Student: The target is a FABP family protein from Actinomycetota: MPDGHPLAALAATWRGAGEGEYPTIADFAYTEELVIAPVPDRPLAHWRSTTRDAATGEPRHAESGFLRATTHGLELVVAHGFGIVEAAAGSFDGGVLALRSRGLLRTASAKQVDEVERRYELDGETLRYAIAMAAVGVPLTHHLRAELRRA

The starting minibinder is: DDEDEYTPPEMREMLEEDAEFLEEELEYLERRLEAARASGSSSSAEIAELRAFIRQDQAALEVVRALLAKLDQ

Tutor: Every structure and binding effect here comes from computation, not measurement.

Student: Imagine a first trial that changes the binder only by Phe21Ala. How would its affinity compare?

Tutor: Predicted affinity is higher, so the swap stays. In the binder's first helix, Phe21 lies against target Val39, Leu44, His46, Gly65 and Phe66, while alanine reaches only Phe66. However, binder Leu22 now meets Phe66 too, and binder Asp18 forms a salt bridge with target Arg68. Removing the bulky ring may let the helix settle better.

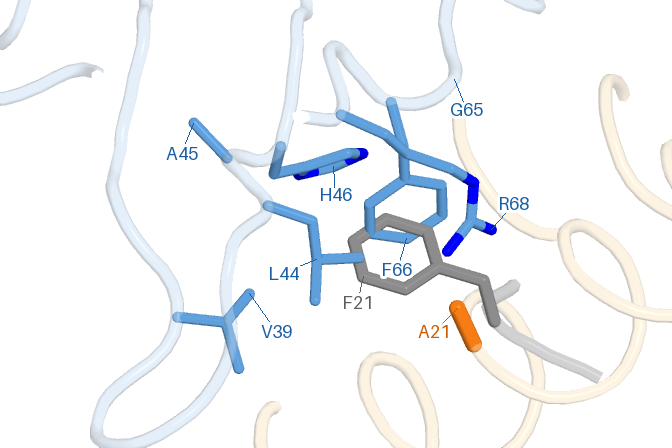
Phe21Ala near target Leu44, His46 and Phe66, with the old side chain gray, the new one orange and target residues blue. Dashes in these pictures mark polar contacts in a single prediction; the description keeps to bonds found in a majority of the models.

Student: Would Met14Ile with Glu25Met be a gain or a loss?

Tutor: A predicted loss against the best design so far. Both sit in the first helix. Binder Met14 touches target Glu75, Val77 and Ala87, whereas the shorter, branched isoleucine keeps only Val77. Binder Met25 still rests on target His46 but cannot make glutamate's salt bridge to Arg48. Either swap could be responsible, and neither stays.

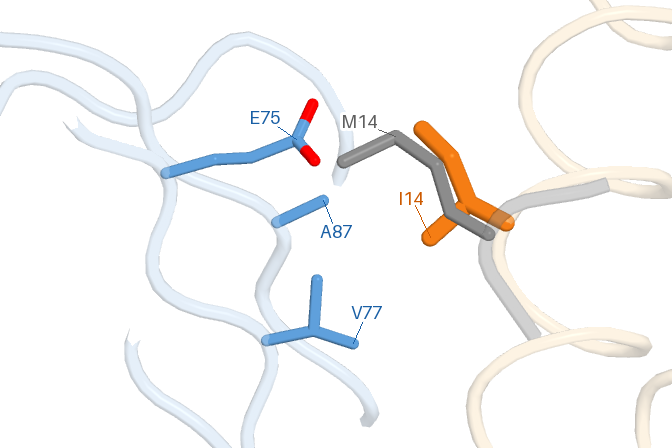
Met14Ile beside target Glu75, Val77 and Ala87.

Student: Should I expect Asp4Pro, Leu15Gln and Leu67Gln to boost binding?

Tutor: No, expect a steep decline. The variant has no reliable bound structure, so its contacts are unknown. Beforehand, both binder leucines touch target Val85, Leu67 also meets target Leu105, Arg106 and Thr107, and binder Asp4 has a backbone hydrogen bond with target Arg102. Polar glutamines probably suit that largely greasy patch poorly, though proline may contribute.

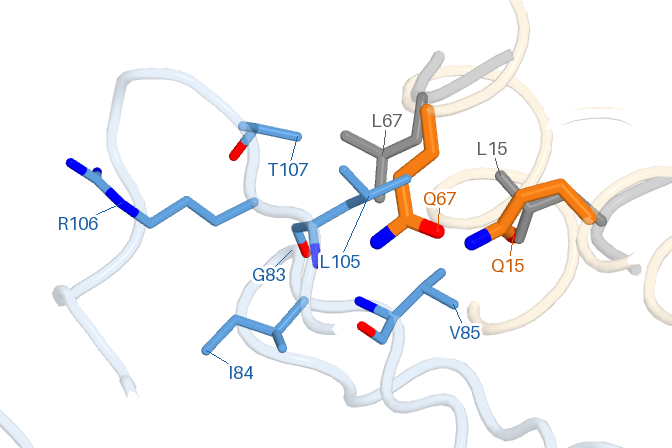
Leu67Gln and Leu15Gln, overlaid on the earlier pose, near target Val85 and Leu105.

Student: Does the binder bind better with Met11Glu?

Tutor: No, it is predicted to bind far worse and cannot be placed with confidence. Met11, in the first helix, nestles against target Ala87, Gly103 and Leu105. Those residues offer a charged glutamate little in return for shedding its water, which likely explains the drop.

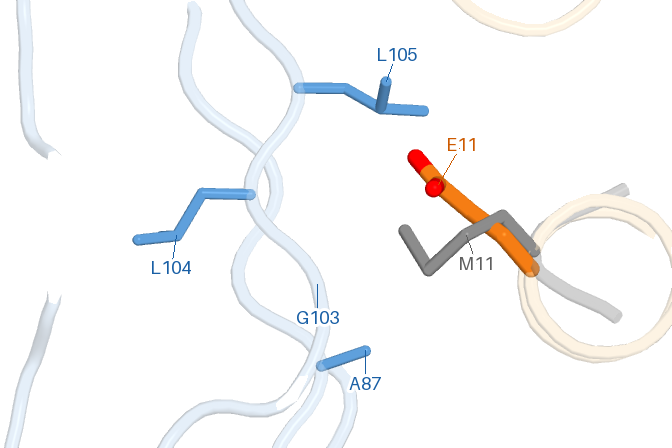
Met11Glu, overlaid on the earlier pose, near target Ala87, Gly103 and Leu105.

Student: Do Asp4Thr and Asp57Ser make a better binder?

Tutor: No, a much worse one in the prediction. Asp57, in the second helix, forms a salt bridge with target Arg48 and hydrogen bonds with His46 and Ser64. The short, neutral serine holds none of these. That looks like the main cost, but binder position 4 also loses its hydrogen bond to target Arg102.

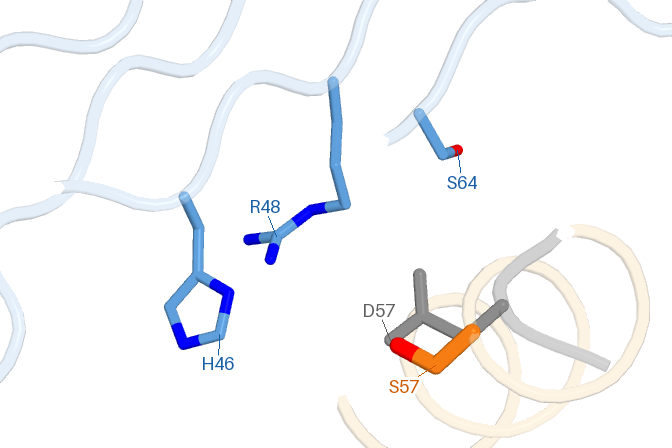
Asp57Ser with target His46, Arg48 and Ser64.

Student: Where does Leu15Phe belong: stronger binder, weaker binder or no change?

Tutor: Much weaker, as modelled. Binder Leu15 touches only target Val85, and phenylalanine adds Val77 and Leu105. Yet binder Met11 loses target Ala87, and binder Asp18 loses its salt bridge. The ring may crowd its neighbors out of place despite making more contacts itself.

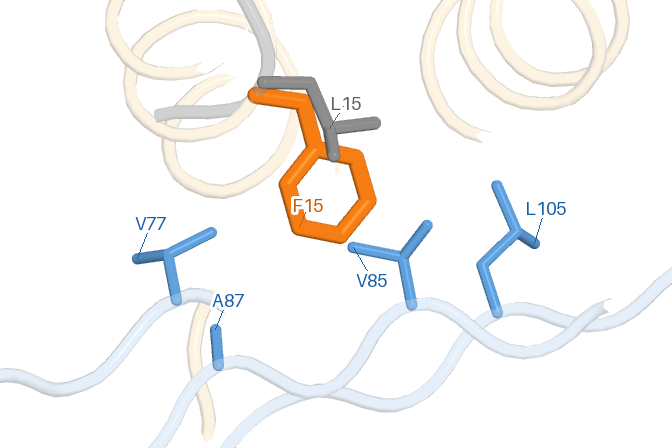
Leu15Phe among target Val77, Val85, Ala87 and Leu105.

Student: Suppose the only differences are Gln56Asn and Ala60Val. How does affinity compare?

Tutor: Computed affinity is far lower, with no dependable bound arrangement. In the second helix, Gln56 originally hydrogen-bonds to target Arg48, and binder Ala60 sits against target Ser64. Asparagine may fall short, or valine may be too bulky. The best design so far still carries only Phe21Ala.

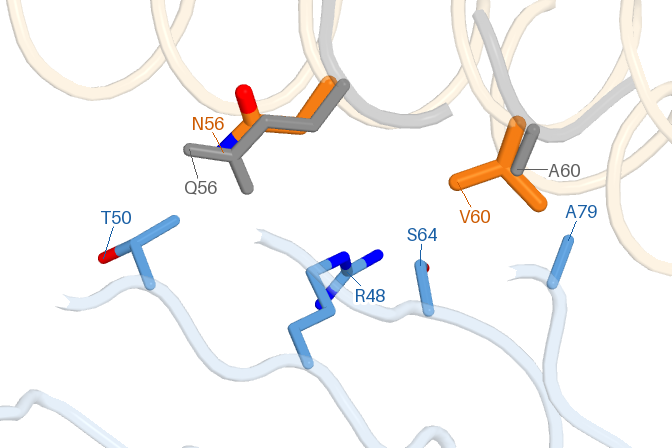
Gln56Asn and Ala60Val near target Arg48, Thr50, Ser64 and Ala79.

Student: Are Asp4Glu, Thr7Ser and Ser44Ala a gain or a loss?

Tutor: Neither, by prediction, so they are not kept. In the binder's opening loop, Glu4 trades a backbone hydrogen bond for a salt bridge with the same target residue, Arg102. Binder positions 7 and 44 make no lasting target contact before or after.

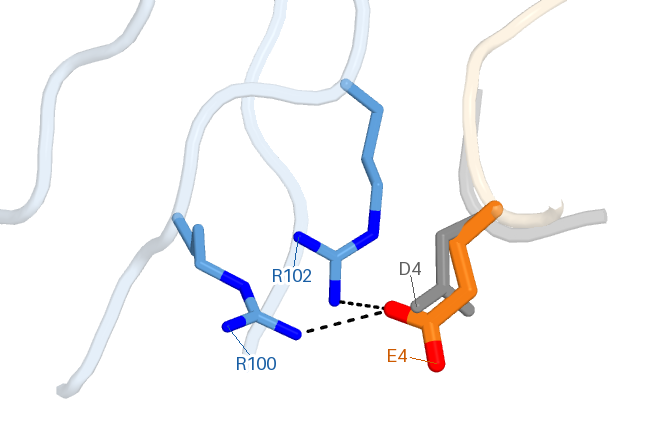
Asp4Glu beside target Arg100 and Arg102.

Student: Is a boost likely from Met14Tyr?

Tutor: No, expect a large decline. Tyrosine hydrogen-bonds to target Glu75 and keeps Val77, but gives up Ala87. Binder Asp18 also loses its bridge to target Arg68, and binder Asp57 its bond to target His46. Perhaps the rigid ring shifts the binder where flexible methionine adapts.

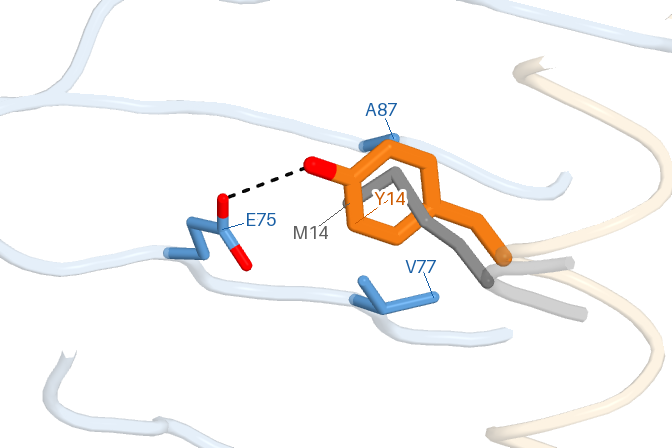
Met14Tyr with target Glu75, Val77 and Ala87.

Student: Does it bind better with Phe53Tyr and Leu67Val?

Tutor: Yes, predicted binding improves, and both second-helix swaps are carried forward. Tyr53 keeps the ring against target Arg48, while its hydroxyl adds a hydrogen bond to target Glu33. Binder Val67 no longer reaches target Thr107 but keeps a nonpolar side chain on Val85, Leu105 and Arg106. Binder Gln56 also regains bonds to the target backbone. The hydroxyl is a plausible cause, but this trial doesn't isolate it.

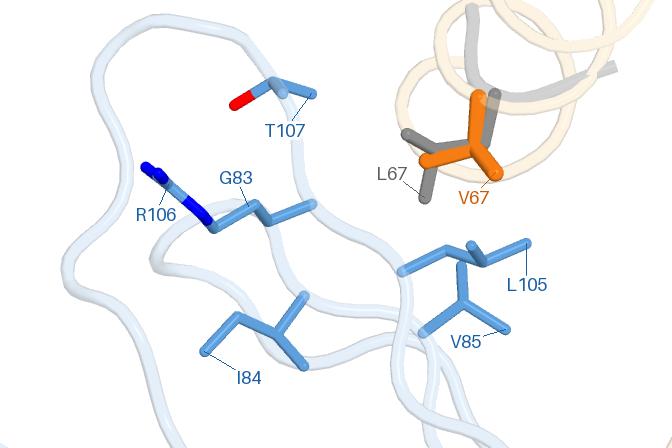
Leu67Val near target Val85, Leu105, Arg106 and Thr107.

Student: Do Asp4Phe, Asp18Ala and Gln56Gly improve the binder?

Tutor: No, they make a far worse one in the model. Binder Gln56 lies against target Arg48 and Ala62, hydrogen-bonding to Ser64 and the backbone of Ser49 and Glu63. Glycine loses all of that and tends to loosen helices, making it my main suspect. The other swaps may matter too: Phe4 rests on target Arg102, and binder position 18 moves from target Val77 to Phe66.

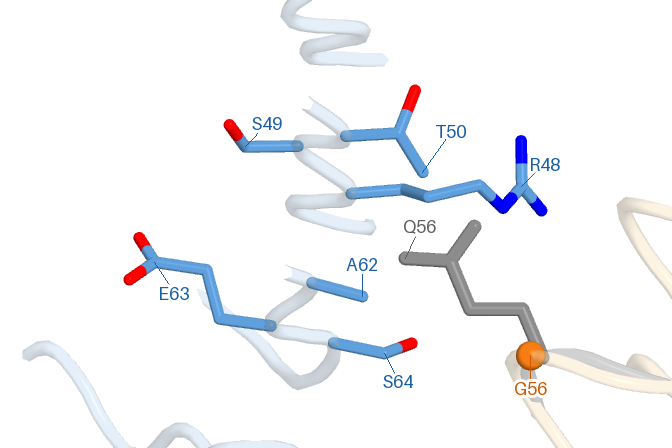
Gln56Gly with target Arg48, Ser49, Ala62, Glu63 and Ser64.

Student: How would you sort Tyr6Phe, Asp18Glu and Asp57Met together: stronger, weaker or unchanged?

Tutor: Weaker, by prediction. In the loop, Phe6 preserves tyrosine's contacts with target Ala87 and Arg102, while binder Glu18 adds target Phe66. Binder Met57 touches target Arg48 but loses aspartate's salt bridge and hydrogen bonds, and binder Tyr53 loses its bond to target Glu33. This again suggests Asp57 matters, though it is not changed alone.

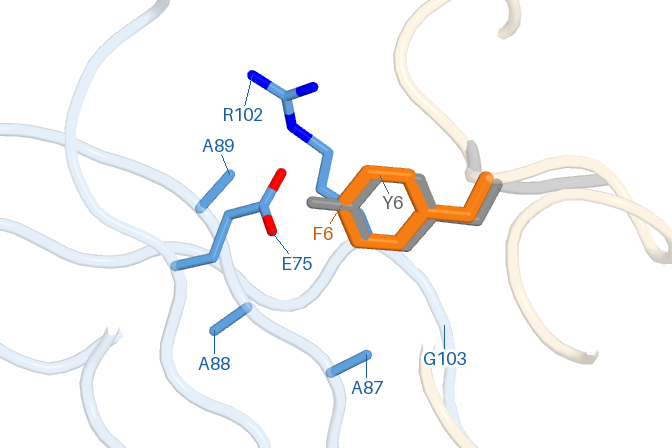
Tyr6Phe near target Glu75, Ala87 and Arg102.

Student: Picture the best design so far with Glu5Arg, Glu17Arg and Glu25Ala. What happens to affinity?

Tutor: Modelled affinity rises, and all three stay. Binder Arg5 still lies on target Arg102 and adds a hydrogen bond to the backbone of target Asp114, which may help. But binder Arg17 now presses against the like-charged target Arg68, and binder Ala25 gives up a salt bridge to target Arg48. The contacts don't fully explain this gain.

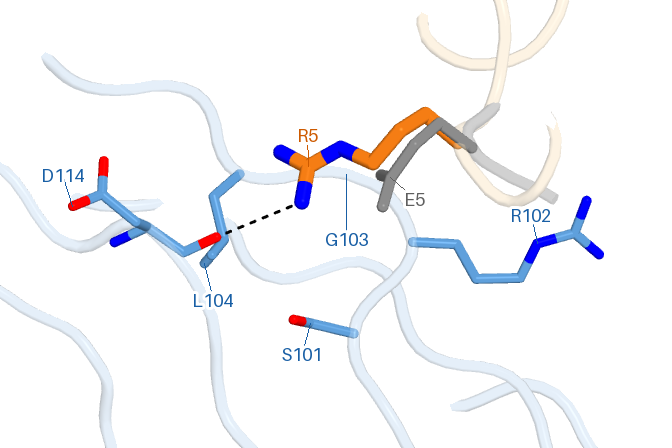
Glu5Arg beside target Arg102 and Asp114.

Student: Would Asp4Gly, Met14Leu and Asp18Leu bring a gain or a loss?

Tutor: Neither is predicted, so they are set aside. Binder Gly4 keeps the backbone bond with target Arg102. Binder Leu18 spreads from target Val77 onto Gly65, Phe66, Val78 and Val85, while binder Leu14 only grazes the surface methionine rests on. Better packing at one position may offset looser packing at the other.

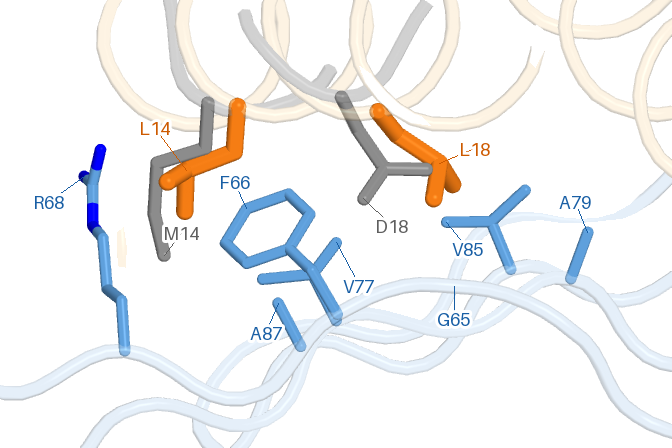
Asp18Leu and Met14Leu near target Phe66, Val77, Val85 and Ala87.

Student: Should I expect Leu15Tyr to strengthen binding?

Tutor: No, expect a sharp fall. Tyrosine reaches beyond target Val85 to Val77, Ala87 and Leu105, but binder Met11 loses target Ala87, just as with phenylalanine. Both results suggest there is too little room here for a ring.

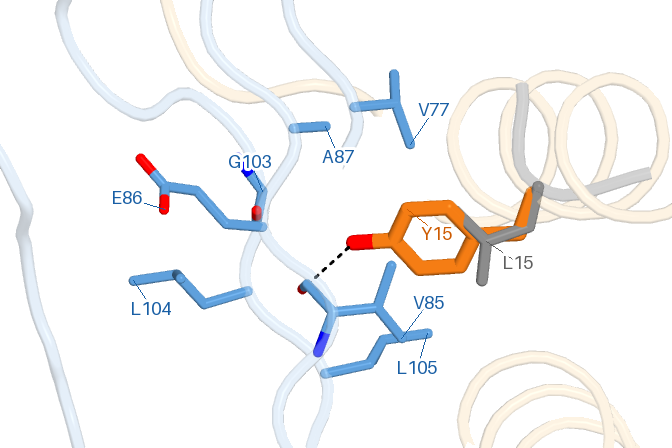
Leu15Tyr among target Val77, Val85, Ala87 and Leu105.

Student: Is binding better with Met11Gln, Leu22Ile and Tyr53Trp?

Tutor: No, it is computed to be far worse. Binder Gln11 keeps target Leu105 but loses Ala87 and Gly103, and binder Ile22 comes away from target Phe66. Binder Trp53 touches target Val35 and Arg48 but lacks the bond to Glu33. A polar residue at position 11 echoes Met11Glu, though any of these could contribute.

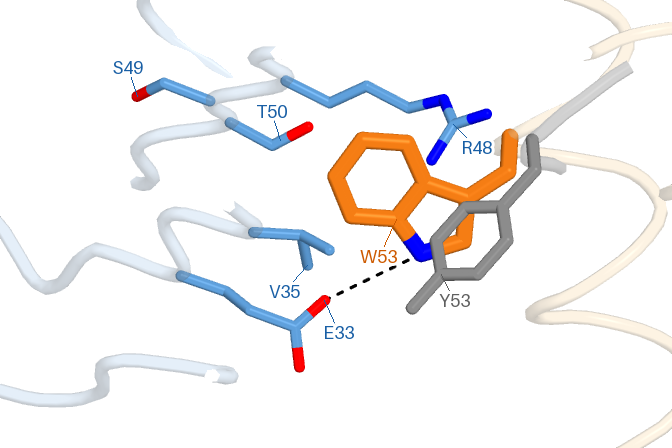
Tyr53Trp near target Glu33, Val35 and Arg48.

Student: Which design comes out best overall?

Tutor: The one carrying Glu5Arg, Glu17Arg, Phe21Ala, Glu25Ala, Phe53Tyr and Leu67Val. It has a confidently modelled interface and is predicted to bind far better than the start: DDEDRYTPPEMREMLERDAEALEEALEYLERRLEAARASGSSSSAEIAELRAYIRQDQAALEVVRAVLAKLDQ

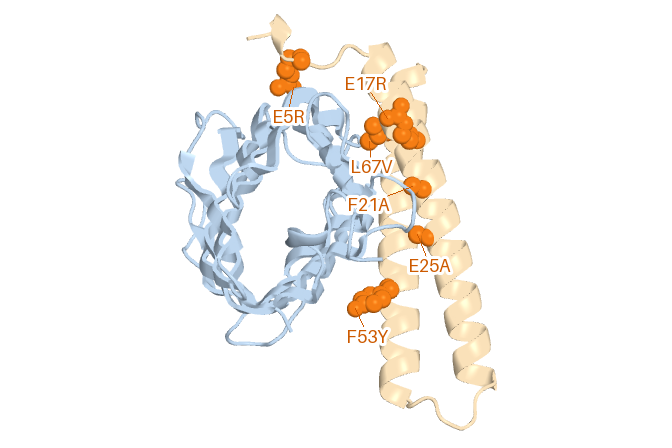
The final complex, with the target pale blue, the binder pale orange and side chains that differ from the start as orange spheres.

Student: What does this target want from a binder?

Tutor: The predictions favor moderately sized nonpolar side chains over target Val77, Val85, Ala87 and Leu105, supplied by binder Met11, Met14, Leu15 and Val67. Nearby, binder Tyr6 lays its ring on target Ala87 and pairs backbones with Arg102. Facing target Phe66, binder position 21 does better with small alanine than with phenylalanine.

Around target His46, Arg48 and Ser64, they favor polar partners: aspartate at binder position 57, glutamine at 56, and tyrosine at 53 reaching target Glu33. That evidence comes from combined swaps, so it is less certain.

They argue against charge at binder position 11, aromatic rings at 14 or 15, and probably polar replacements at 15 or 67 and shorter side chains at 56 or 57. Extra contacts alone do not ensure better predicted binding, especially when neighboring residues lose theirs.